Mutating an antibody Fv against an Aminobacter helix-turn-helix protein

The target is a helix-turn-helix protein from Aminobacter sp. MSH1, or possibly one domain of it.

Target sequence: MITPEQCRAARALVDLSREELANLSGTAHRTIVDFERAARQPRAATLDALRRALEQAGVIFLADGEQIAGGAGVRMTVGNLPCT

Starting Fv: VH: DVQLQESGPSLVKPSQTLSLTCSVTGDSVSGNRWSWIRKFPGNRLEYMGYVSSGGRTGYNPSLKSRISITRDTSKNQYYLDLNSVTTEDTATYYCANRFFSYWGQGTLVTVSA VL: DIVLTQSPATLSVTPGNSVSLSCRASQSLGYNLHWYQQKSHESPRLLIKYANLRESGIPSRFRGRGRGTRFRLSINSVETEDFGMYFCQQRLTEPPTFGGGTKLEIK

Here is the predicted structure of the unmutated complex.
């Protein structure tokens, strides 16, 4: 399931507003606003619709440590917590 | 508001280097990807290449041995150099931003002896 | 390179009538297909991004649809300022590529 921060980052990579993502995904604009502000967790079907629309626009979502060839992007470091 | 404007000579002789400048206002050349596109007689559009943050470049393979795209962040400009031109390089040349939402007005460059 | 094939090459229409322009891709693009208008002596103008999202300031008579390999641009009730060239473009795979264009002209 994508996270609020992944959704914001993916939208930035392809230059989509929340309203434009709502149009592409068939999701209500308010739902995306509340999701990205972490105010509410949408249903799994809604999160899938958002992810699929962003993938169809050209975004690759990566699991931790996953290696997929693609264009320029950003990812979190593994293990933000102090621990080896 | 972002504006782009191409400048350079309108006539270039075969075998010479075609050199163009794109001047950008309303955005920083250093922070984004900036592209060159050309339109041939007969309305065929060709993406030529880009320069992006950190000075990284990417070129259309059809041009890679002849093309160079550079920038001067202090002047907020980026440049096209196309070496060893022929009459087949006659086209209108455009600069554009990353998502092609802003284009320059275009400059016609004729390659003729 | 991804090849985009536009059809028809020329489309003659009387103002007030509606038209549909076609763009076919040599491989799946998802939604990554964009439409441009270019009038004589002007720069290309982005009309539609990501197959169906109108750019700001574009009249609602312009509508994009499609996904994958087949895309259409519709213009309802064509106006005289709509005549010119229309290009599709993909940016999914480097290099970005353009279709050959459709000329929309007055009948």
């Amino acid at each position: 399931m994508i996270t609020p921060e992944q959704c914001r980052a993916a939208r930035a990579l392809v230059d989509l507003s929340r309203e434009e993502l709502a149009n592409l995904s068939g999701t209500a604009h308010r739902t995306i606003v509340d999701f990205e502000r972490a105010a509410r967790q949408p249903r799994a079907a809604t999160l899938d619709a958002l992810r699929r629309a962003l993938e169809q626009a050209g975004v690759i979502f990566l699991a931790d440590g996953e290696q997929i060839a693609g264009g320029a992007g950003v990812r979190m470091t593994v293990g933000n917590l102090p621990c080896t | 508001d972002v504006q782009l404007q191409e400048s350079g000579p309108s006539l270039v002789k075969p075998s010479q280097t075609l050199s163009l400048t794109c001047s950008v206002t309303g955005d920083s050349v250093s922070g984004n990807r900036w592209s060159w596109i050309r339109k041939f007689p007969g309305n065929r559009l060709e993406y030529m290449g880009y320069v992006s943050s950190g000075g990284r470049t990417g070129y259309n393979p059809s041009l890679k041995s002849r093309i160079s795209i550079t920038r001067d962040t202090s002047k907020n400009q980026y440049y096209l150099d196309l070496n060893s031109v022929t009459t087949e390089d006659t086209a209108t040349y455009y600069c554009a931003n990353r998502f092609f939402s802003y284009w320059g007005q275009g400059t016609l460059v004729t390659v003729s002896a | 390179d991804i090849v985009l094939t536009q059809s028809p090459a020329t489309l003659s229409v009387t103002p007030g009538n509606s038209v549909s322009l076609s763009c076919r891709a040599s491989q799946s693009l998802g939604y990554n297909l964009h439409w441009y208008q270019q009038k004589s002596h002007e720069s290309p103008r982005l009309l539609i991004k990501y197959a169906n999202l109108r750019e700001s300031g574009i009249p609602s008579r312009f509508r994009g649809r499609g996904r994958g390999t087949r895309f259409r641009l519709s213009i309802n009730s064509v106006e005289t300022e709509d005549f010119g060239m229309y290009f599709c473009q993909q940016r999914l795979t480097e290099p970005p590529t353009f279709g050959g264009g459709t000329k929309l002209e007055i009948k």

The site comprises helical residues A12, L13, V14, E20, N23, L24, A53, Q56 and A57, with loop residues D15, L16 and G58. Binder residues carry a VH or VL label, and unlabelled residues are the target's. Numbering is sequential along each chain, rather than by an antibody scheme. All structures and binding outcomes here are predicted, not measured.

At the start, VL Y50 lies against V14, L16 and A57, flanked by VL K49 at E20 and VL L53 at E20 and L24. VL Y31 spans L24 and Q56, VL N32 meets A57, and VL R67 rests on Q56. VH R98 and VH F99 cover L13 to D15.

1. If we introduce VL Y50L in CDR-L2, what we see is far looser predicted binding. The tyrosine sits against V14, L16 and A57 and hydrogen-bonds to the V14 backbone. With leucine, the Fv cannot be placed reliably on the target. A shorter side chain without ring or hydroxyl probably cannot do both jobs, and the starting Fv remains the working design.

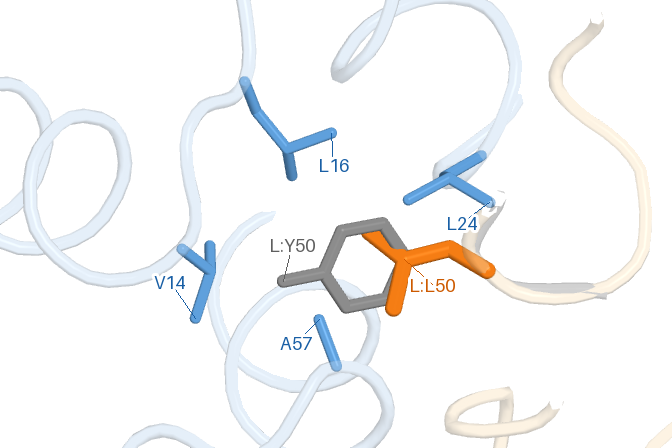
VL Y50L beside V14, L16, L24 and A57, with the old side chain gray, the new one orange and target residues blue. Each close-up shows one of several predicted models, with close polar atoms joined by dashes; the discussion ignores those that don't recur across predictions.

2. When VL N52I is applied in CDR-L2, predicted binding strengthens. The asparagine only grazes L24, whereas isoleucine packs against it. The gain plausibly comes from giving a hydrophobic target side chain a nonpolar neighbor in place of an amide. This mutant becomes the working design.

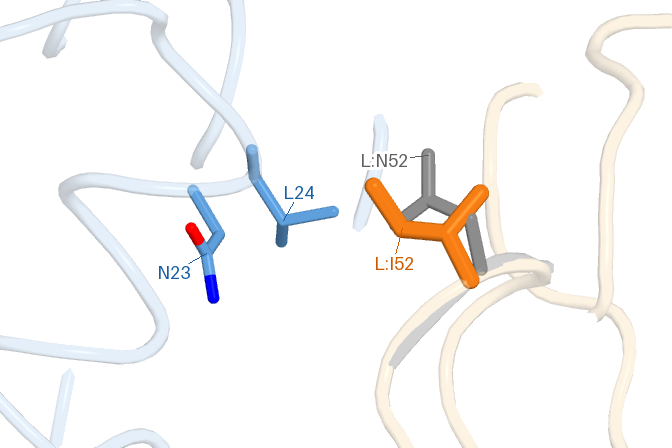
VL N52I with target residues N23 and L24.

3. Were the binder to take on VL Y31F in CDR-L1, the expected result would be little change in binding. In the working design, the tyrosine hydrogen-bonds to the L24 backbone. Phenylalanine gives up that bond but keeps the packing against L24 and Q56 and the backbone-to-backbone hydrogen bond with Q56. The hydroxyl therefore seems to add little. The working design keeps tyrosine.

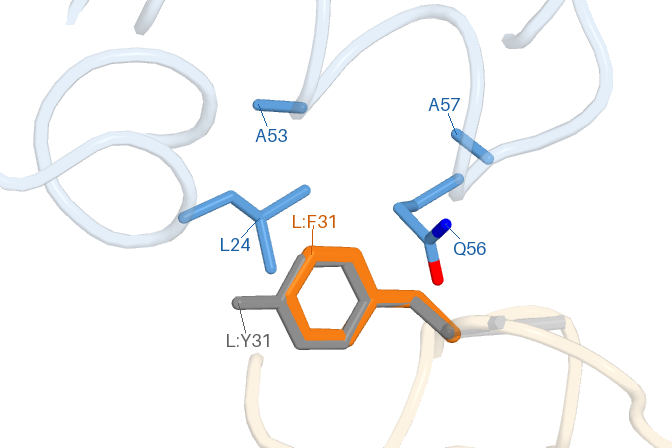
VL Y31F with target residues L24, A53, Q56 and A57.

4. The combination of VH R56G, VL Y31W and VL E55M seems to help predicted binding. Tryptophan retains the packing against L24 and Q56 and the main-chain bond to Q56, while losing the bond to L24. VH position 56 in CDR-H2 and VL position 55 in CDR-L2 make no lasting target contact before or after. The broader ring may cover the surface better, but its share cannot be separated from the others. All three mutations enter the working design.

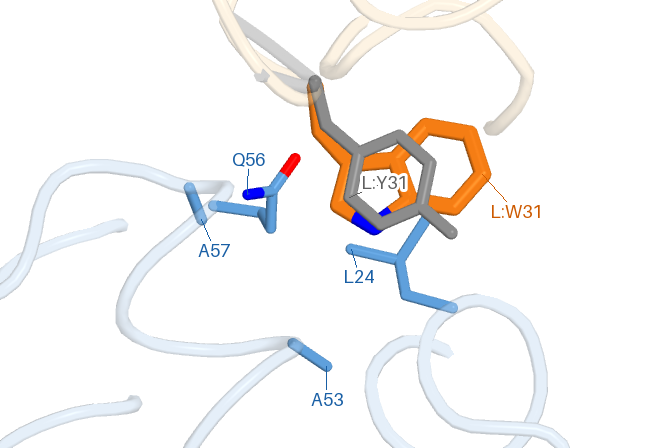
VL Y31W with target residues L24, A53, Q56 and A57.

5. The binder is modified through VH F99N, VL G30T and VL I52N, and its predicted affinity falls sharply. Beforehand, VH F99 in CDR-H3 rests on V14 and D15, VL G30 in CDR-L1 brushes Q56, and VL I52 covers L24. The mutant yields no trustworthy complex. Making two nonpolar contact residues polar could be costly, as could replacing the loop glycine, so the cause stays open. None is kept.

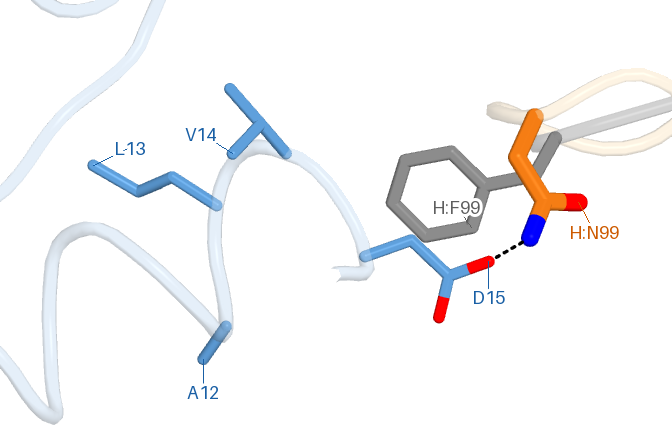
VH F99N with target residues A12, L13, V14 and D15.

6. If we introduce VH F99Y, VL L29A and VL I52R, we see much looser modelled binding. The tyrosine stays against D15 and gains a hydrogen bond to the A12 backbone, but loses the packing on V14. The arginine lies along N23 and L24 and bonds to both the side chain and backbone of N23. VL position 29 in CDR-L1 only skims Q56 either way. The added hydrogen bonds may not repay lost hydrophobic contact or altered loop support, though no single mutation can be blamed. The working design stands.

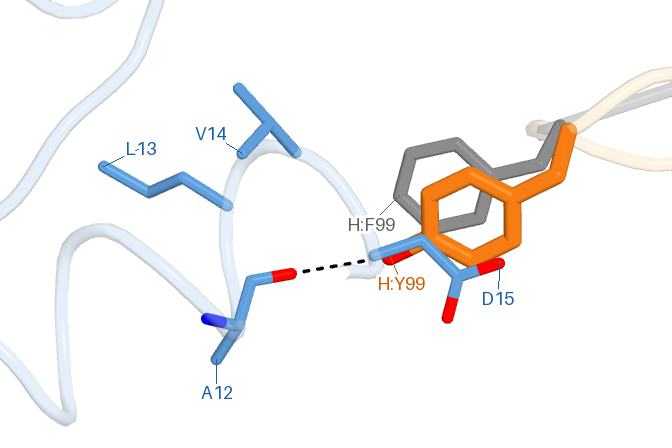
VH F99Y with target residues A12, L13, V14 and D15.

7. When VL Y50I is applied, binding is expected to weaken. Isoleucine touches L24 and A57, giving up the packing on V14 and L16 and the hydrogen bond to the V14 backbone. VH F99 picks up a contact with L13, apparently too little to compensate. Hydrophobic character alone seems insufficient at this position, and tyrosine stays.

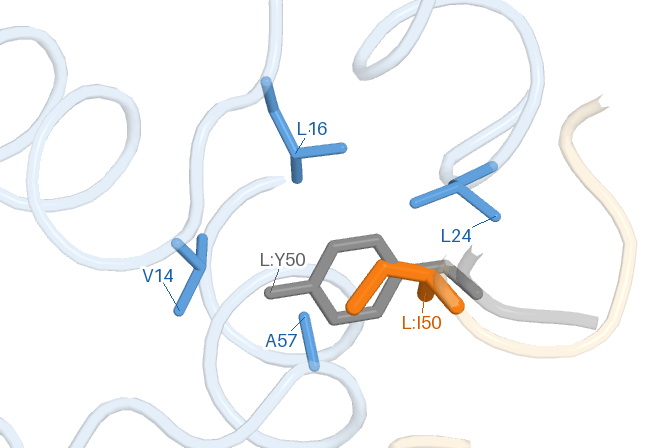
VL Y50I with target residues V14, L16, L24 and A57.

8. Were the binder to take on VL G30D, VL Y50R and VL I52P, the result would be a large predicted loss of binding. The original residues supply a faint touch on Q56, the tyrosine contacts with V14, L16 and A57, and packing on L24, respectively. No dependable pose emerges to show what replaces them. A charge on a nonpolar patch or a proline constraining CDR-L2 could be responsible, as could the aspartate. The mutant is set aside.

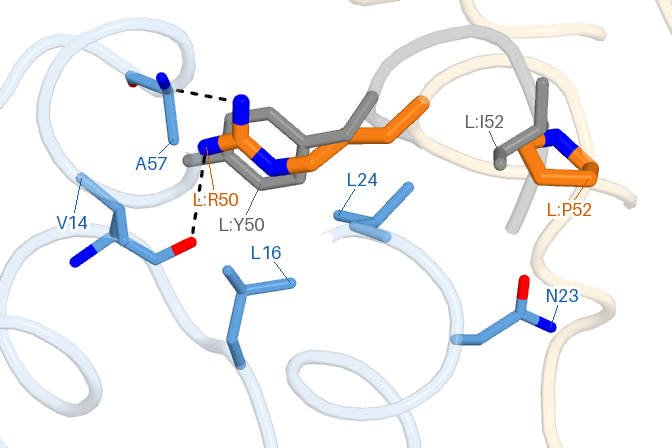
VL Y50R and VL I52P with target residues V14, L16, N23, L24 and A57.

9. The VL N32G change in CDR-L1 seems to help, by prediction. The asparagine hydrogen-bonds to the A57 backbone, while glycine makes only glancing contact with Q56. These contacts do not explain the gain. Glycine might relieve crowding or let the loop settle more comfortably around VL W31. The mutation joins the working design.

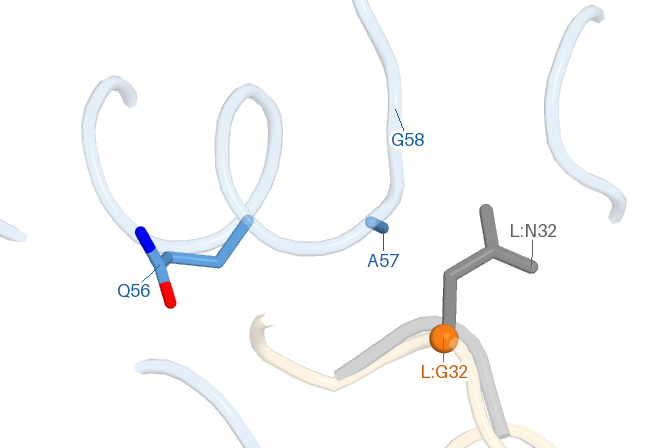
VL N32G with target residues Q56, A57 and G58.

10. The binder is modified through VL K49T, and its computed affinity falls steeply. In the working design, this framework lysine just ahead of CDR-L2 forms salt bridges with D15 and E20 and a hydrogen bond to the D15 backbone. Threonine holds no consistent contact, presumably because it lacks both the reach and the positive charge that suit this acidic pair. Lysine is retained.

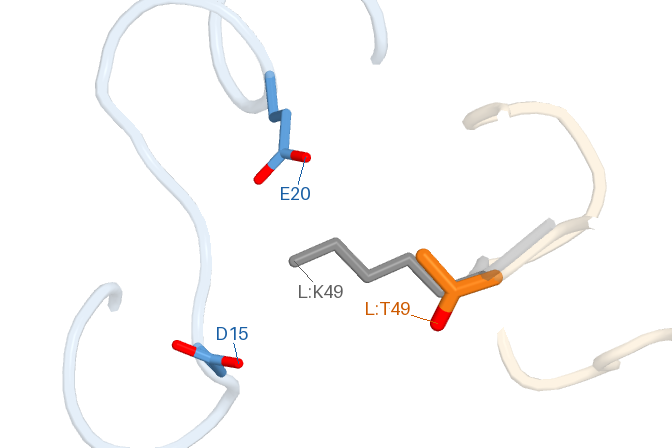
VL K49T with target residues D15 and E20.

11. If we introduce VL G30L, what we see is looser predicted binding. Leucine packs against Q56, which glycine scarcely reaches, and VL W31 gains contact with A53. Across the interface, however, VH R98 loses its hydrogen bond to the L13 backbone. Extra bulk here may shift how the whole Fv sits, so that more local contact gives a poorer overall fit. Glycine stays.

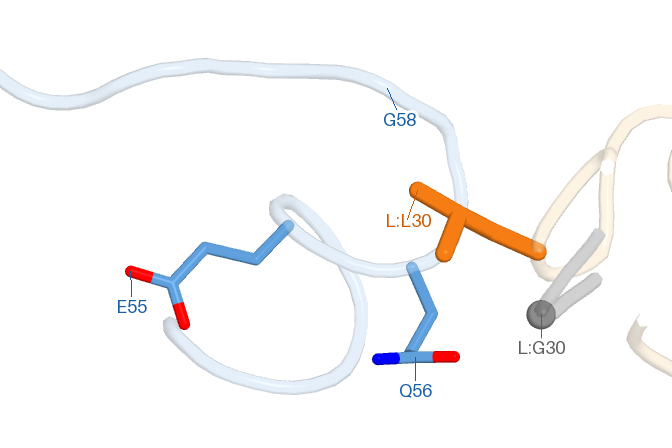
VL G30L with target residues E55, Q56 and G58.

12. When VL L53R is applied in CDR-L2, modelled binding weakens greatly. The leucine lies across E20, N23 and L24, and the arginine mutant has no reliable docked arrangement. Although E20 offers an opposite charge nearby, the position appears to favor compact nonpolar packing against the helix. The working design is unchanged.

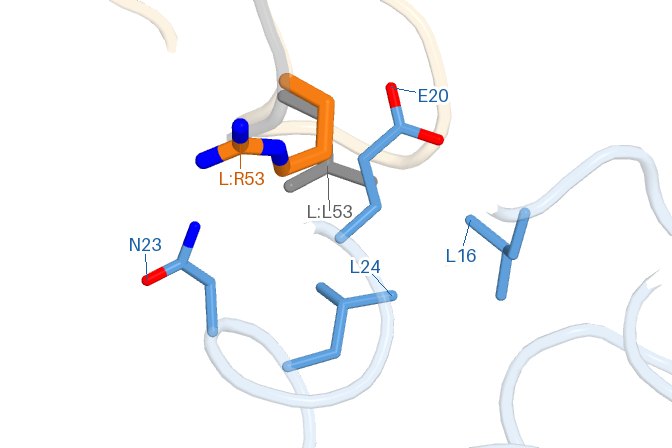
VL L53R with target residues L16, E20, N23 and L24.

13. Were the binder to take on VH N32T in CDR-H1, the predicted result would be essentially no change in binding. Neither residue maintains contact with the target, which fits a neutral exchange of small polar side chains outside the interface. The mutation is not carried forward.

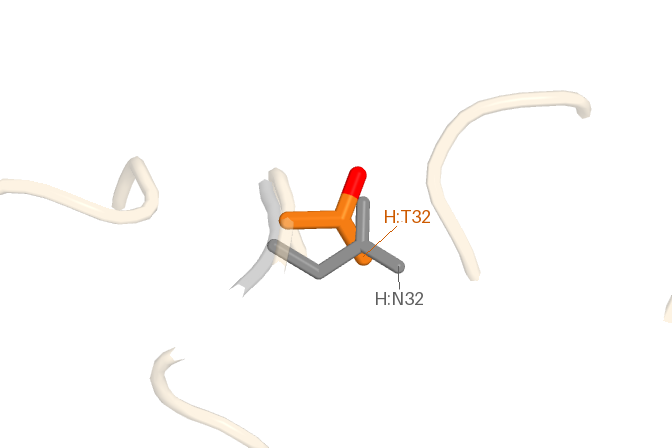
VH N32T, with no target residue near enough to draw.

14. The VH R98K change in CDR-H3 seems to do almost nothing to predicted binding. Arginine hydrogen-bonds to the L13 backbone, whereas lysine only just reaches that residue. The bond looks dispensable, at least with the positive charge preserved, so its loss alone probably does not explain the VL G30L result. The working design keeps arginine.

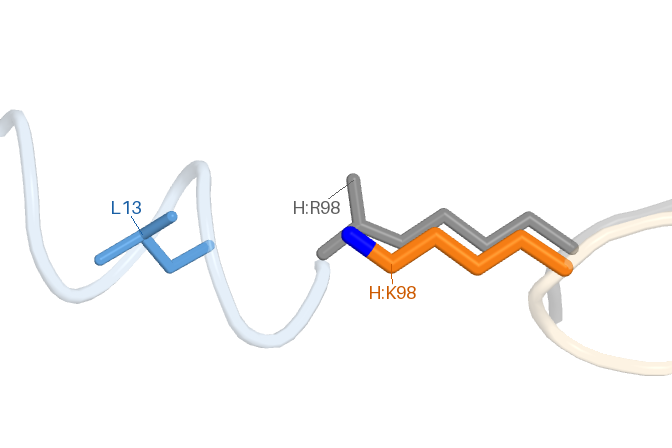
VH R98K with target residue L13.

15. The binder is modified through VL G30S, and its predicted affinity drops a long way. Serine packs against Q56, but neighboring VL W31 loses its backbone-to-backbone hydrogen bond with that residue. Since both serine and leucine fare worse than glycine, the loop may depend on the backbone freedom of glycine or the space it leaves. Serine is not adopted.

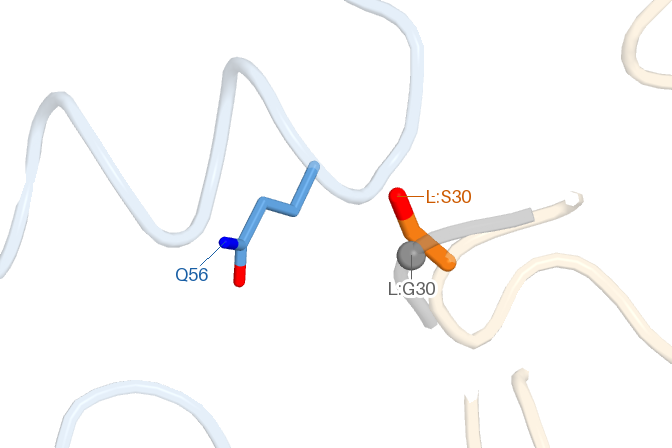
VL G30S with target residue Q56.

16. If we introduce VL Y50S, we see far looser computed binding. The tyrosine now contacts V14, L16, L24 and A57 and still bonds to the V14 backbone. Serine merely brushes L16 and L24. A hydroxyl seems of little use without the ring that fills the patch and carries it within bonding distance. Tyrosine remains.

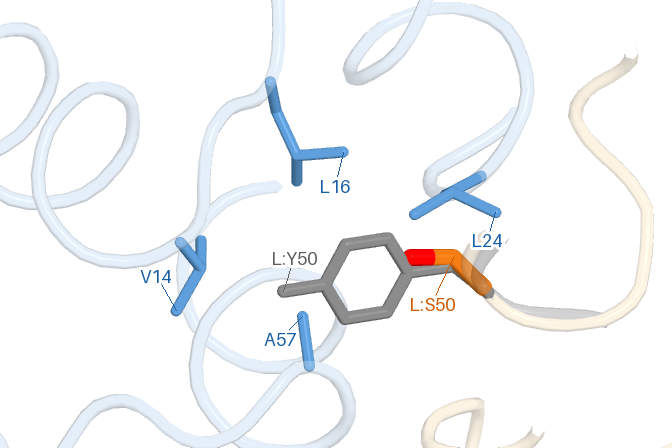
VL Y50S with target residues V14, L16, L24 and A57.

17. When VL W31Y, VL I52R and VL P96V are applied, binding is predicted to weaken. Tyrosine keeps the contacts of tryptophan with L24 and Q56 and adds a hydrogen bond to the L24 backbone. Arginine still rests on L24 and bonds to the N23 side chain and the backbones of N23 and L24. VL position 96 in CDR-L3 has no stable target contact in either form. The contacts alone do not account for the loss; the cost of stripping water from polar groups may contribute, but no mutation is isolated. None is carried forward.

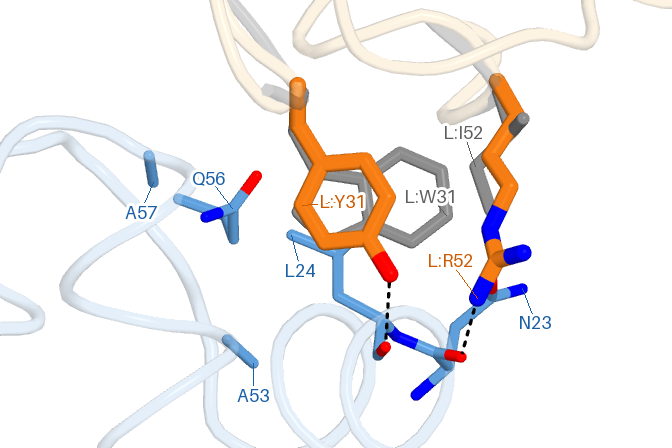
VL W31Y and VL I52R with target residues N23, L24, A53, Q56 and A57.

The best design overall is mutant 9, which carries VH R56G with VL Y31W, VL N32G, VL N52I and VL E55M. It is predicted to bind far better than the starting Fv, and its interface is modelled with confidence.

Final Fv: VH: DVQLQESGPSLVKPSQTLSLTCSVTGDSVSGNRWSWIRKFPGNRLEYMGYVSSGGGTGYNPSLKSRISITRDTSKNQYYLDLNSVTTEDTATYYCANRFFSYWGQGTLVTVSA VL: DIVLTQSPATLSVTPGNSVSLSCRASQSLGWGLHWYQQKSHESPRLLIKYAILRMSGIPSRFRGRGRGTRFRLSINSVETEDFGMYFCQQRLTEPPTFGGGTKLEIK

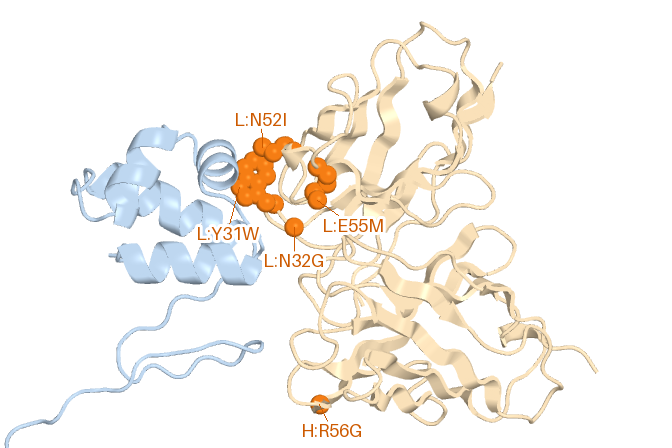
The whole final complex, with the target pale blue, the binder pale orange and side chains that differ from the start as orange spheres.

The predictions favor an interface carried mainly by VL, covering the nonpolar patch of V14, L16, L24 and A57. At its center they favor VL Y50, whose ring packs while its hydroxyl can reach the target backbone. Beside it they prefer nonpolar VL I52 and VL L53 against L24, and the long, positive VL K49 at D15 and E20.

In CDR-L1 they favor an aromatic residue at VL position 31, with its backbone bonded to Q56 and a glycine on each side. Tryptophan is the ring in the best design, though its advantage is seen only alongside other mutations. Likewise, the case for VH F99 against V14 and D15 rests on combined mutants, while VH position 98 accepts arginine or lysine.

The predictions argue against aliphatic or small residues at VL position 50, removing the charge and reach of VL K49, arginine at VL position 53, and adding a side chain at VL position 30. They also caution against counting extra hydrogen bonds as progress: on this target, nonpolar coverage, matched charge and loop fit appear to matter more.